# Varying an antibody Fv against Treponema pallidum CheY

The antibody fragment studied here covered a mixed surface on the chemotaxis protein CheY from Treponema pallidum. A helix bearing leucines and charged side chains led through a short loop into a strand with a tyrosine, and the C-terminal helix lay alongside. Nothing was measured in a lab: the structures were predicted, and every effect was judged by computation.

Target sequence: MISKQDFPTINDRVPAGQKPNGAPYRVLVVDDSMFVSKQIGQILTSEGYEVADTAVDGVDGVEKYKAMSPGVDLVTMDITMPKMDGITALEKILEFDKNAKVVIISALGKEELVKKALLLGAKNYIVKPLDRKKVLERIASVLK

Starting Fv: VH: EVTLKESGPALVKPTQTLTLTCTFSGFSLSTNGVGVGWIRQPPGKALEWLANIYSDGSKYYNPSLKNRLTISKDTSKNQVVLTMTNMDPVDTATYYCARVTRIGNDVWGQGTMVTVSS VL: DIQMTQSPSSLSASVGDRVTITCLASEDIGIFLAWYQQKPGKAPKLLIYAADLLESGVPSRFSGSGSGTDYTLTISSLQPEDFATYYCQQYSLSSLTFGGGTKVEIK

The predicted pose of the binder on its target:
Amino acid sequence: MISKQDFPTINDRVPAGQKPNGAPYRVLVVDDSMFVSKQIGQILTSEGYEVADTAVDGVDGVEKYKAMSPGVDLVTMDITMPKMDGITALEKILEFDKNAKVVIISALGKEELVKKALLLGAKNYIVKPLDRKKVLERIASVLK
Amino acid sequence: EVTLKESGPALVKPTQTLTLTCTFSGFSLSTNGVGVGWIRQPPGKALEWLANIYSDGSKYYNPSLKNRLTISKDTSKNQVVLTMTNMDPVDTATYYCARVTRIGNDVWGQGTMVTVSS
Amino acid sequence: DIQMTQSPSSLSASVGDRVTITCLASEDIGIFLAWYQQKPGKAPKLLIYAADLLESGVPSRFSGSGSGTDYTLTISSLQPEDFATYYCQQYSLSSLTFGGGTKVEIK
Repeated sequence: MISKQDFPTINDRVPAGQKPNGAPYRVLVVDDSMFVSKQIGQILTSEGYEVADTAVDGVDGVEKYKAMSPGVDLVTMDITMPKMDGITALEKILEFDKNAKVVIISALGKEELVKKALLLGAKNYIVKPLDRKKVLERIASVLK
Repeated sequence: EVTLKESGPALVKPTQTLTLTCTFSGFSLSTNGVGVGWIRQPPGKALEWLANIYSDGSKYYNPSLKNRLTISKDTSKNQVVLTMTNMDPVDTATYYCARVTRIGNDVWGQGTMVTVSS
Repeated sequence: DIQMTQSPSSLSASVGDRVTITCLASEDIGIFLAWYQQKPGKAPKLLIYAADLLESGVPSRFSGSGSGTDYTLTISSLQPEDFATYYCQQYSLSSLTFGGGTKVEIK
């Protein structure tokens, strides 16, 4: 972690994606859209997060989470995906790791699915279209 | 349909112990992330949280009252019991039980009025 | 222990008015903020959970916003059935705290 005394002058700050020890928070991005995964990844890296991996569906996401655990600090999880949807993937990740921090990514108009995810233990949610400020706020809120 | 109902005495004398039972239906305390809590409201005043008990057996109490409160559950009977010792006239209130989930208190009982008076 | 400061304690408004109620947390509570409506003689009813999500059956004129420590409940066009007392609540698993309430009265 960079101390306040080590900051160059006016425009330098500690990126939100850094842990207190200076290492990046590591994020697994789960979305079946390459475009959305890239968009989320660009937003995250712009604030010092590390994208540990991306996954293309819920099966892939669960397998990668398990393989990297305890090395994943947060998962972003799209709801609608082929093979295994985000709600099912959320359940399986929480069965494996009850302390997993999962942020659901939802399409507009899917409030009942978001409610179901929150009831199951998702820590936050983000509604598309992705807004950089909202994405970063909701992710930082979970990691604080 | 999820329902909760409070039962217990309407009148308690100062220094006595209050025992309230919450009987609920439409859900089970065996479901992960689900609990039952107690909240009270003196006449004309704000809501005050008292205690929660969850499916995993964990219990949490209002710090200002924790030495007077005990919460327990009987999962097979769909009941949660609150005991509050050393009652005082200032404890006169409507007592509610409510379901607790990861989205807050989503279903409430109708409440039961408890008057503490000699 | 997390303190919740709710304001105003009461307000008077006419049907059709926009009403705004504020809740301040003594520390960051993230999305763990709910709003309740309580009418005289009735139990509270959950309106909003996770700071800004409407409970099923709640009219769309109700909305919540905020994050961190500052939260707002807004009623965009007050209706006769909205005259009630409103409470915010932080709902962590270790300790729960209600705001002091806001009584919304007819002008």

Binder residues are marked HC (heavy chain) or LC (light chain) and numbered sequentially along each chain, without an antibody numbering scheme.

In the starting model, HC Arg102 and Ile103 of CDR-H3 rested against target Leu119. CDR-L2 stretched from target Glu112 and Lys115 across to Tyr125 and Arg138, while CDR-L1 reached target Asn124 and Lys144. Each variant was built on the baseline, the best design up to that point, and compared with it.

## The light-chain loops

The first variant combined LC p.Phe32Tyr in CDR-L1 with LC p.Leu93Gly in CDR-L3, and the modelled interface improved. LC Phe32 had made no consistent contact, and the tyrosine, longer by a hydroxyl, only grazed target Lys123. LC position 93 had no lasting partner on the target as either leucine or glycine. These contacts did little to explain the gain, and this variant alone could not assign it to either mutation. Both entered the baseline.

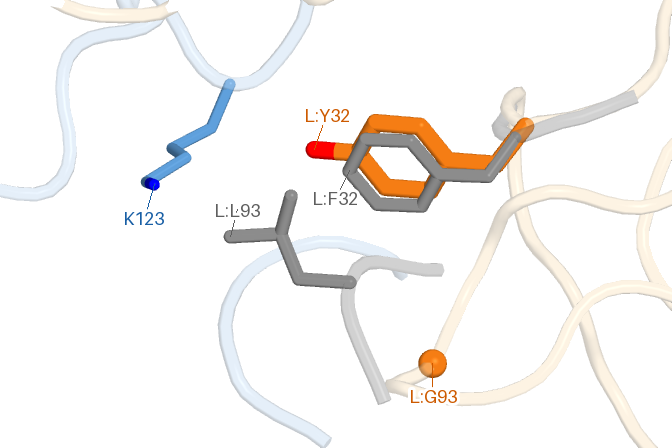
LC p.Phe32Tyr and p.Leu93Gly are shown with target Lys123, with old side chains in gray, new ones in orange and target residues in blue. Throughout, dashed lines are the polar contacts of just the one model drawn; only those that persist from model to model count as bonds in the text.

With LC p.Asp28Gln, the design came out slightly behind in the prediction. The CDR-L1 aspartate, salt-bridged to target Lys144 in the starting model, only brushed it in this baseline, as did the glutamine. Elsewhere, HC Ile103 gained contact with target Lys115, while LC Ile31 lost contact with target Asn124. Removing a negative charge near a lysine may have cost a little attraction. The aspartate stayed.

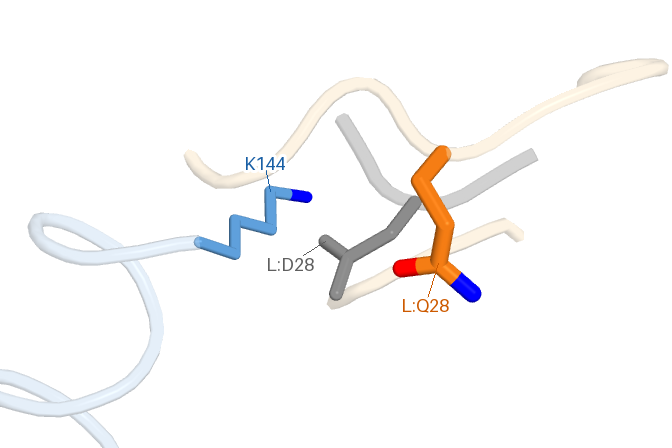
LC p.Asp28Gln is shown beside target Lys144.

LC p.Leu53Arg, in CDR-L2, made a far poorer predicted binder. The leucine had lain against target Tyr125, but with arginine there the model could no longer place the Fv with confidence. A long, charged side chain probably suited this spot less well than a hydrophobic one, although so uncertain a structure could not show how. The mutation was dropped.

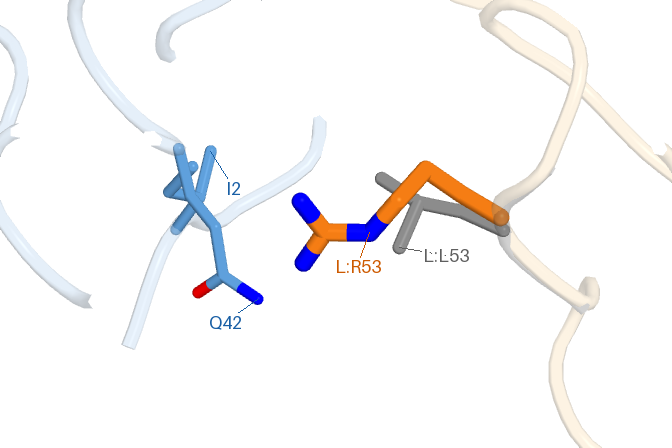
LC p.Leu53Arg is shown with target Ile2 and Gln42, with the previous binder superimposed on the new pose.

Pairing LC p.Leu53Ile with LC p.Glu55Tyr made the modelled interaction much weaker. In the baseline, LC Leu53 met target Tyr125 and LC Glu55 formed a salt bridge with target Lys115; the variant had no reliable placement. Isoleucine branches closer to the backbone than leucine, and tyrosine lacks glutamate's charge, so altered shape, lost charge or both could have been responsible. Neither mutation was kept.

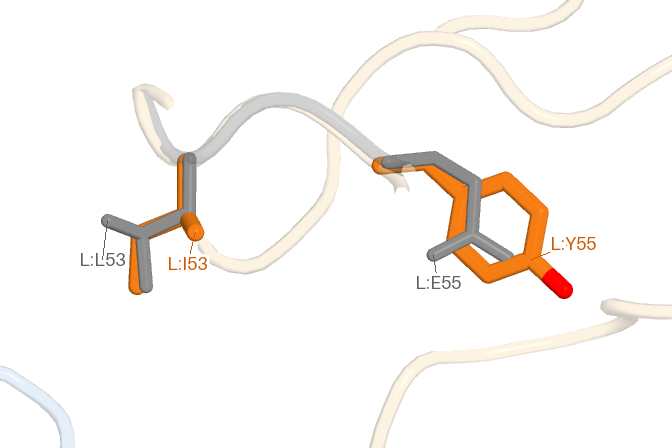
LC p.Leu53Ile and p.Glu55Tyr are shown with the previous binder overlaid on the new pose and no target residue near enough to draw.

The reversion LC p.Tyr32Phe left the prediction essentially unchanged. Phenylalanine skimmed target Lys123 just as tyrosine had, so the hydroxyl appeared dispensable. Because this variant differed from the start only by LC Gly93, it pointed to the glycine as the source of the earlier gain, perhaps through an effect on loop shape. The baseline retained LC Tyr32.

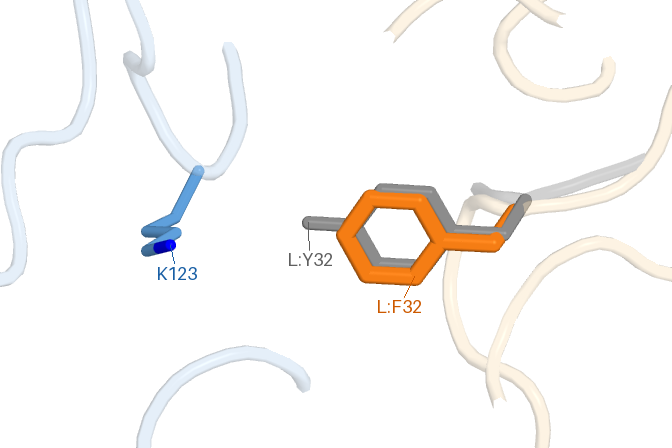
LC p.Tyr32Phe is shown next to target Lys123.

## The heavy-chain loops

HC p.Arg102Asn left the Fv far less likely to bind, by the model. The CDR-H3 arginine had hydrogen-bonded to the backbone of target Leu119 and lain along target Leu119, Leu120 and Gly121, where the helix ended. With asparagine, no trustworthy arrangement emerged. Helix ends of this kind expose backbone carbonyls, and arginine plausibly suited the site by combining hydrogen-bond donors with a long stem that could lie against leucines. The arginine remained.

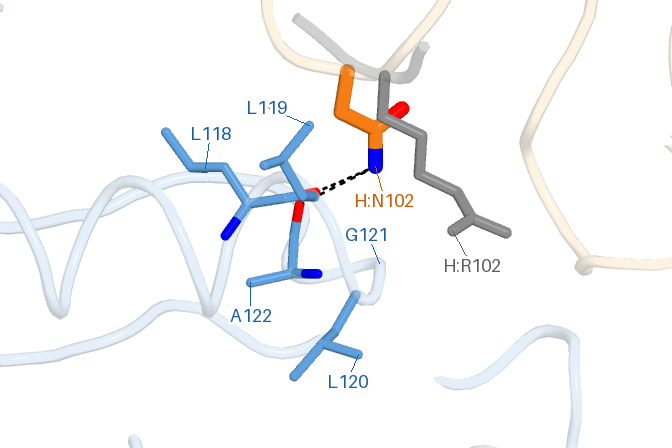
HC p.Arg102Asn is shown with the target stretch from Leu118 to Ala122.

A variant carrying HC p.Tyr60His, in CDR-H2, came out ahead in the prediction. Neither the tyrosine nor the smaller histidine engaged the target consistently, so direct contacts offered no explanation. An indirect effect on the heavy-chain loops was possible but unproven. HC His60 joined the baseline.

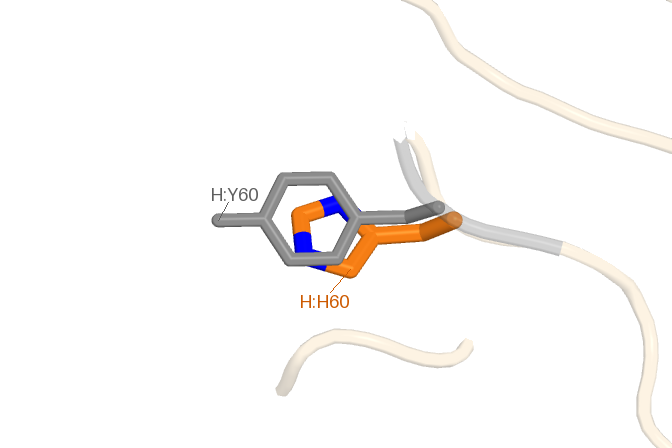
HC p.Tyr60His is shown with no target residue close enough to draw.

When HC p.Arg102Asn was made on this new baseline, the modelled interface deteriorated sharply. The arginine had bonded to the backbone of target Leu119 and pressed against target Leu119 and Gly121, whereas the asparagine bonded to the backbone of target Leu118 without that packing. Other contacts shifted too: HC Ile103 met target Leu118, LC Ile31 met target Arg138, and LC Tyr32 bonded to the backbone of target Met1. A hydrogen bond that this baseline made between LC Ser67 and target Glu137 disappeared. The new contacts apparently could not make up for the losses, and the variant was discarded.

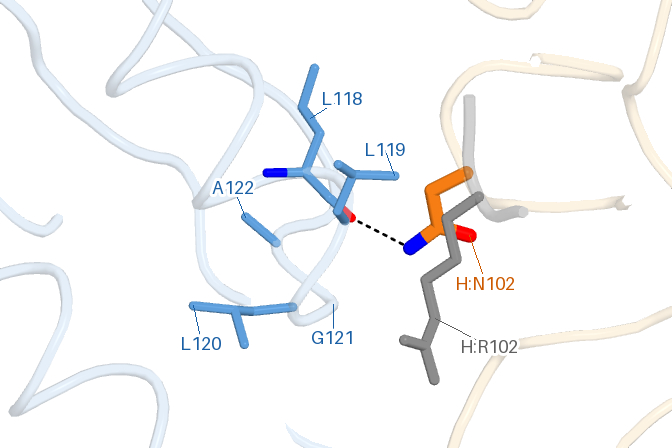
HC p.Arg102Asn is shown among target Leu118, Leu119, Leu120, Gly121 and Ala122.

Together, HC p.Tyr54Asn and HC p.Arg102Asn gave a poorer predicted binder. HC position 54, in CDR-H2, had no stable contact before or after. HC Asn102 this time preserved the backbone bond and the packing at target Leu119 but no longer reached target Gly121. HC Asp56 gained a salt bridge to target Lys98 and HC Ile103 met target Leu118, while the LC Ser67 bond was lost. The CDR-H2 mutation may have softened the setback, but asparagine again seemed too short to replace arginine. The baseline stood.

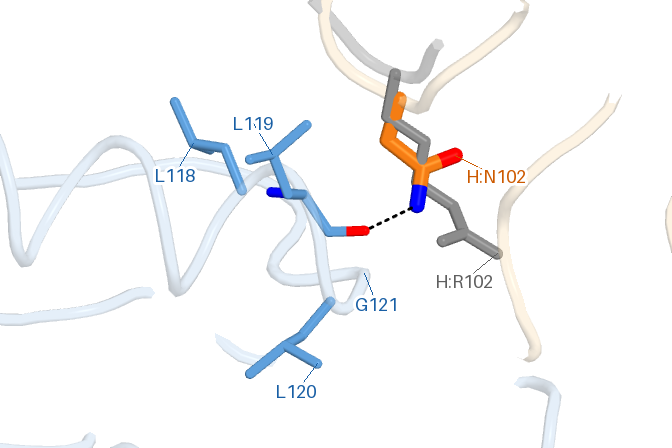
HC p.Arg102Asn is shown in the double variant with target Leu118 through Gly121.

## CDR-L1 and CDR-L2 across the helices and strand

The modelled interaction got weaker with the charge reversal LC p.Asp28Lys. In this baseline the aspartate formed a salt bridge with target Lys144, whereas the new lysine found no regular partner. Contact between HC Thr101 and target Leu119 also vanished, as did the LC Ser67 bond. Alongside the milder effect of neutral glutamine, this suggested a preference for negative charge opposite target Lys144. LC Asp28 was retained.

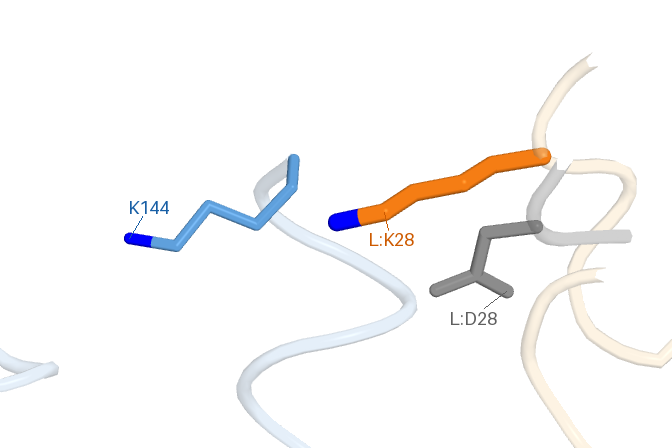
LC p.Asp28Lys is shown with target Lys144.

The combination of LC p.Ile31Leu and LC p.Ser56Met fell behind in the prediction. In CDR-L1, leucine sat against target Asn124 as isoleucine had. In CDR-L2, serine's hydrogen bond to target Glu112 gave way to a glancing contact from methionine, whose side chain cannot donate such a bond. The backbone of LC Ala50 gained a hydrogen bond to target Tyr125. The missing serine hydroxyl was a plausible cause, but the mutations were never tested separately, and neither was carried forward.

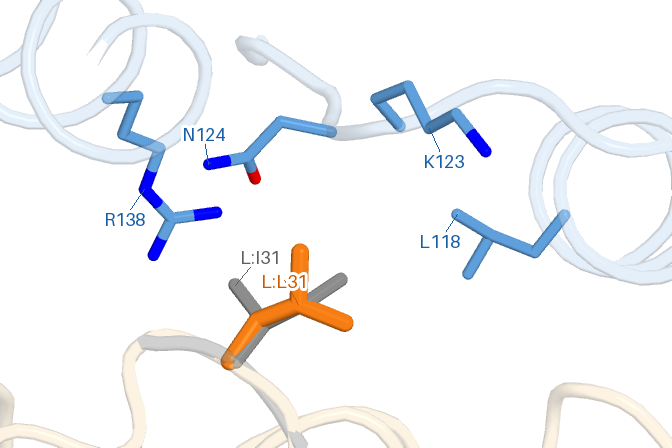
LC p.Ile31Leu is shown with target Leu118, Lys123, Asn124 and Arg138.

After LC p.Ala50Met, the modelled interface deteriorated greatly. The small CDR-L2 alanine had sat just within reach of target Leu118 and Tyr125. Methionine made fuller contact with target Leu118, and LC Tyr32 gained a bond to the backbone of target Lys123. However, HC Arg102 lost its packing against target Leu119, and the LC Ser67 bond broke. The added bulk may have wedged the partners out of register, improving one local contact at the expense of others. Alanine stayed.

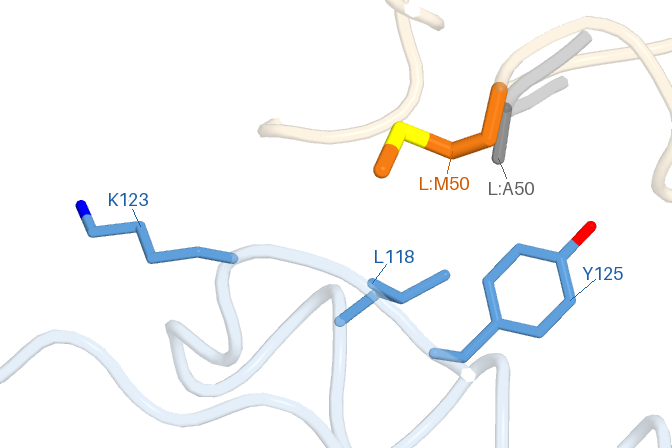
LC p.Ala50Met is shown near target Leu118, Lys123 and Tyr125.

An Fv with both LC p.Asp52Leu and LC p.Leu53Trp was less likely to bind, by the model. The aspartate had hydrogen-bonded to target Tyr125 and formed a salt bridge with target Arg138; leucine merely leaned on the tyrosine. The tryptophan spread beyond target Tyr125 to Glu111, Val114 and Val127. HC Ile103, LC Ile31 and LC Tyr32 also gained contacts, with target Leu118, Tyr125 and the Lys123 backbone respectively. The lost polar pairings may have outweighed all this, although the tryptophan's own effect remained unknown. Both mutations were set aside.

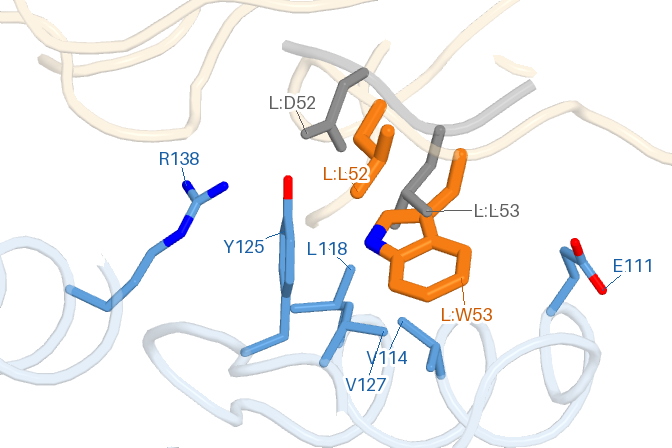
LC p.Asp52Leu and p.Leu53Trp are shown with target Glu111, Val114, Leu118, Tyr125, Val127 and Arg138.

On its own, LC p.Glu55Ala produced a much poorer predicted binder. The salt bridge to target Lys115 disappeared, and alanine made no steady contact in its place. LC Asp28 picked up contacts with target Gln5, LC Glu27 came near the like-charged target Asp6, and the LC Ser67 bond was lost. These distant changes suggested that the salt bridge helped orient the whole Fv, which also fitted the earlier variant containing LC Tyr55. The glutamate was kept.

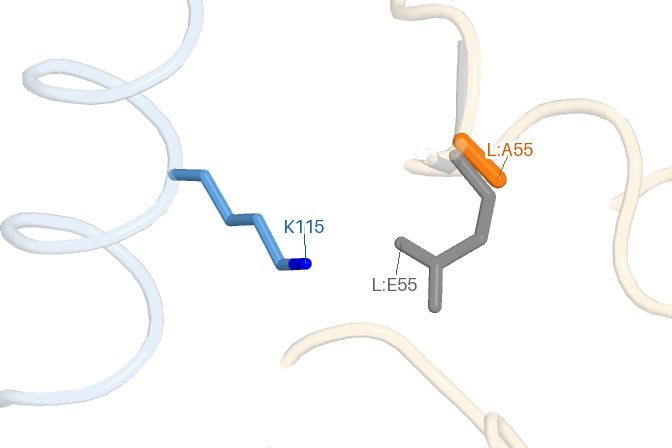
LC p.Glu55Ala is shown with target Lys115.

## CDR-L1 beside target Lys123 and Ser141

LC p.Tyr32Arg made the modelled interaction slightly stronger. Where tyrosine had only grazed target Lys123, arginine hydrogen-bonded to its backbone, and neighbouring LC Ile31 gained contact with target Tyr125. Arginine beside lysine might seem unfavorable, but a backbone carbonyl can accept a hydrogen bond whatever the charge of its side chain. A long, flexible donor probably reached it more readily than tyrosine, which had done so only in some variants. LC Arg32 entered the baseline.

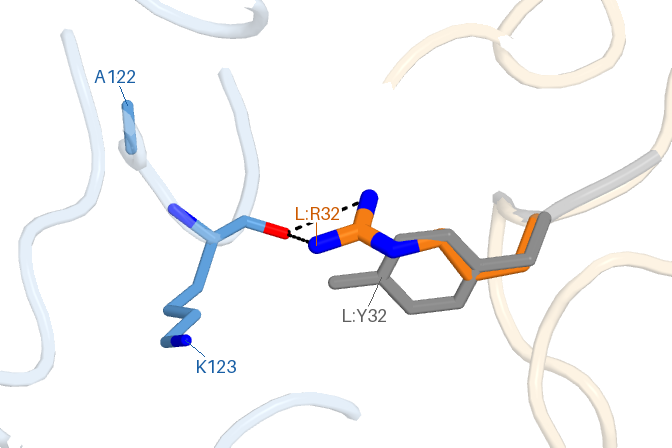
LC p.Tyr32Arg is shown with target Ala122 and Lys123.

With LC p.Gly30Asn, the Fv came out behind in the prediction. Glycine had scarcely reached target Ser141, whereas asparagine settled against it and hydrogen-bonded to both its backbone and its side chain. Meanwhile, LC Ile31 lost contact with target Asn124 and Tyr125, and HC Arg102 with target Leu120. Accommodating the new side chain may have drawn CDR-L1 away from the strand. The glycine remained.

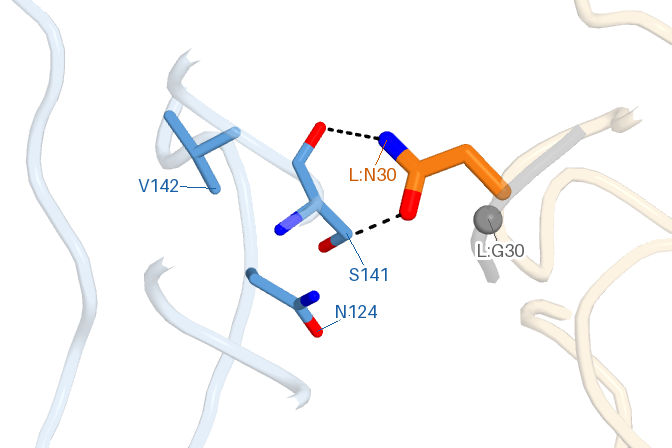
LC p.Gly30Asn is shown with target Asn124, Ser141 and Val142.

## The interface as a whole

The best design carried HC p.Tyr60His, LC p.Phe32Arg and LC p.Leu93Gly relative to the start. It was a far better predicted binder than the starting Fv, and its interface was modelled with confidence.

Final Fv: VH: EVTLKESGPALVKPTQTLTLTCTFSGFSLSTNGVGVGWIRQPPGKALEWLANIYSDGSKHYNPSLKNRLTISKDTSKNQVVLTMTNMDPVDTATYYCARVTRIGNDVWGQGTMVTVSS VL: DIQMTQSPSSLSASVGDRVTITCLASEDIGIRLAWYQQKPGKAPKLLIYAADLLESGVPSRFSGSGSGTDYTLTISSLQPEDFATYYCQQYSGSSLTFGGGTKVEIK

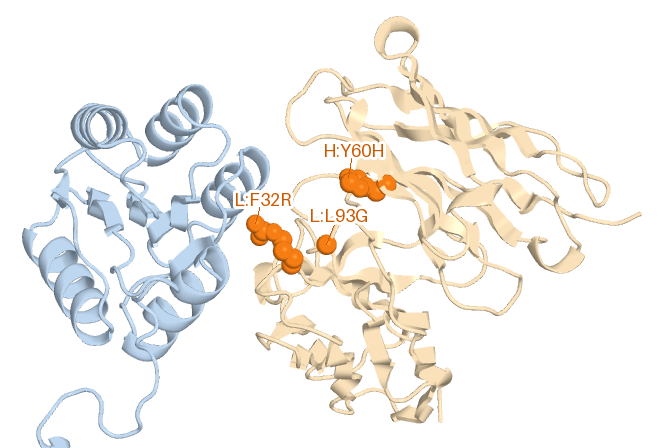
The whole final complex is shown with the target in pale blue, the binder in pale orange and the side chains that differ from the start as orange spheres.

Against this target, the predictions favored arginine at HC 102, lying over the helix end at target Leu119 to Gly121 and flanked by HC Thr101 and Ile103. In CDR-L2 they favored an acid at LC 55 for target Lys115, a small residue at LC 50, and leucine at LC 53 against target Tyr125, with framework LC Tyr49 covering target Lys115 and Leu118. LC Asp52, paired with target Tyr125 and Arg138, and LC Ser56, bonded to target Glu112, also looked worth keeping, though each was changed only in a double variant.

In CDR-L1, the model preferred an acid at LC 28, glycine at LC 30 and, slightly, arginine at LC 32 to reach the target backbone. It also favored HC His60 and apparently LC Gly93, for reasons the contacts did not reveal. The predictions argued against shortening HC Arg102, removing or reversing the acidic charges, putting a positive charge at LC 53, and enlarging LC 30 or LC 50, even when the larger side chain made new contacts of its own.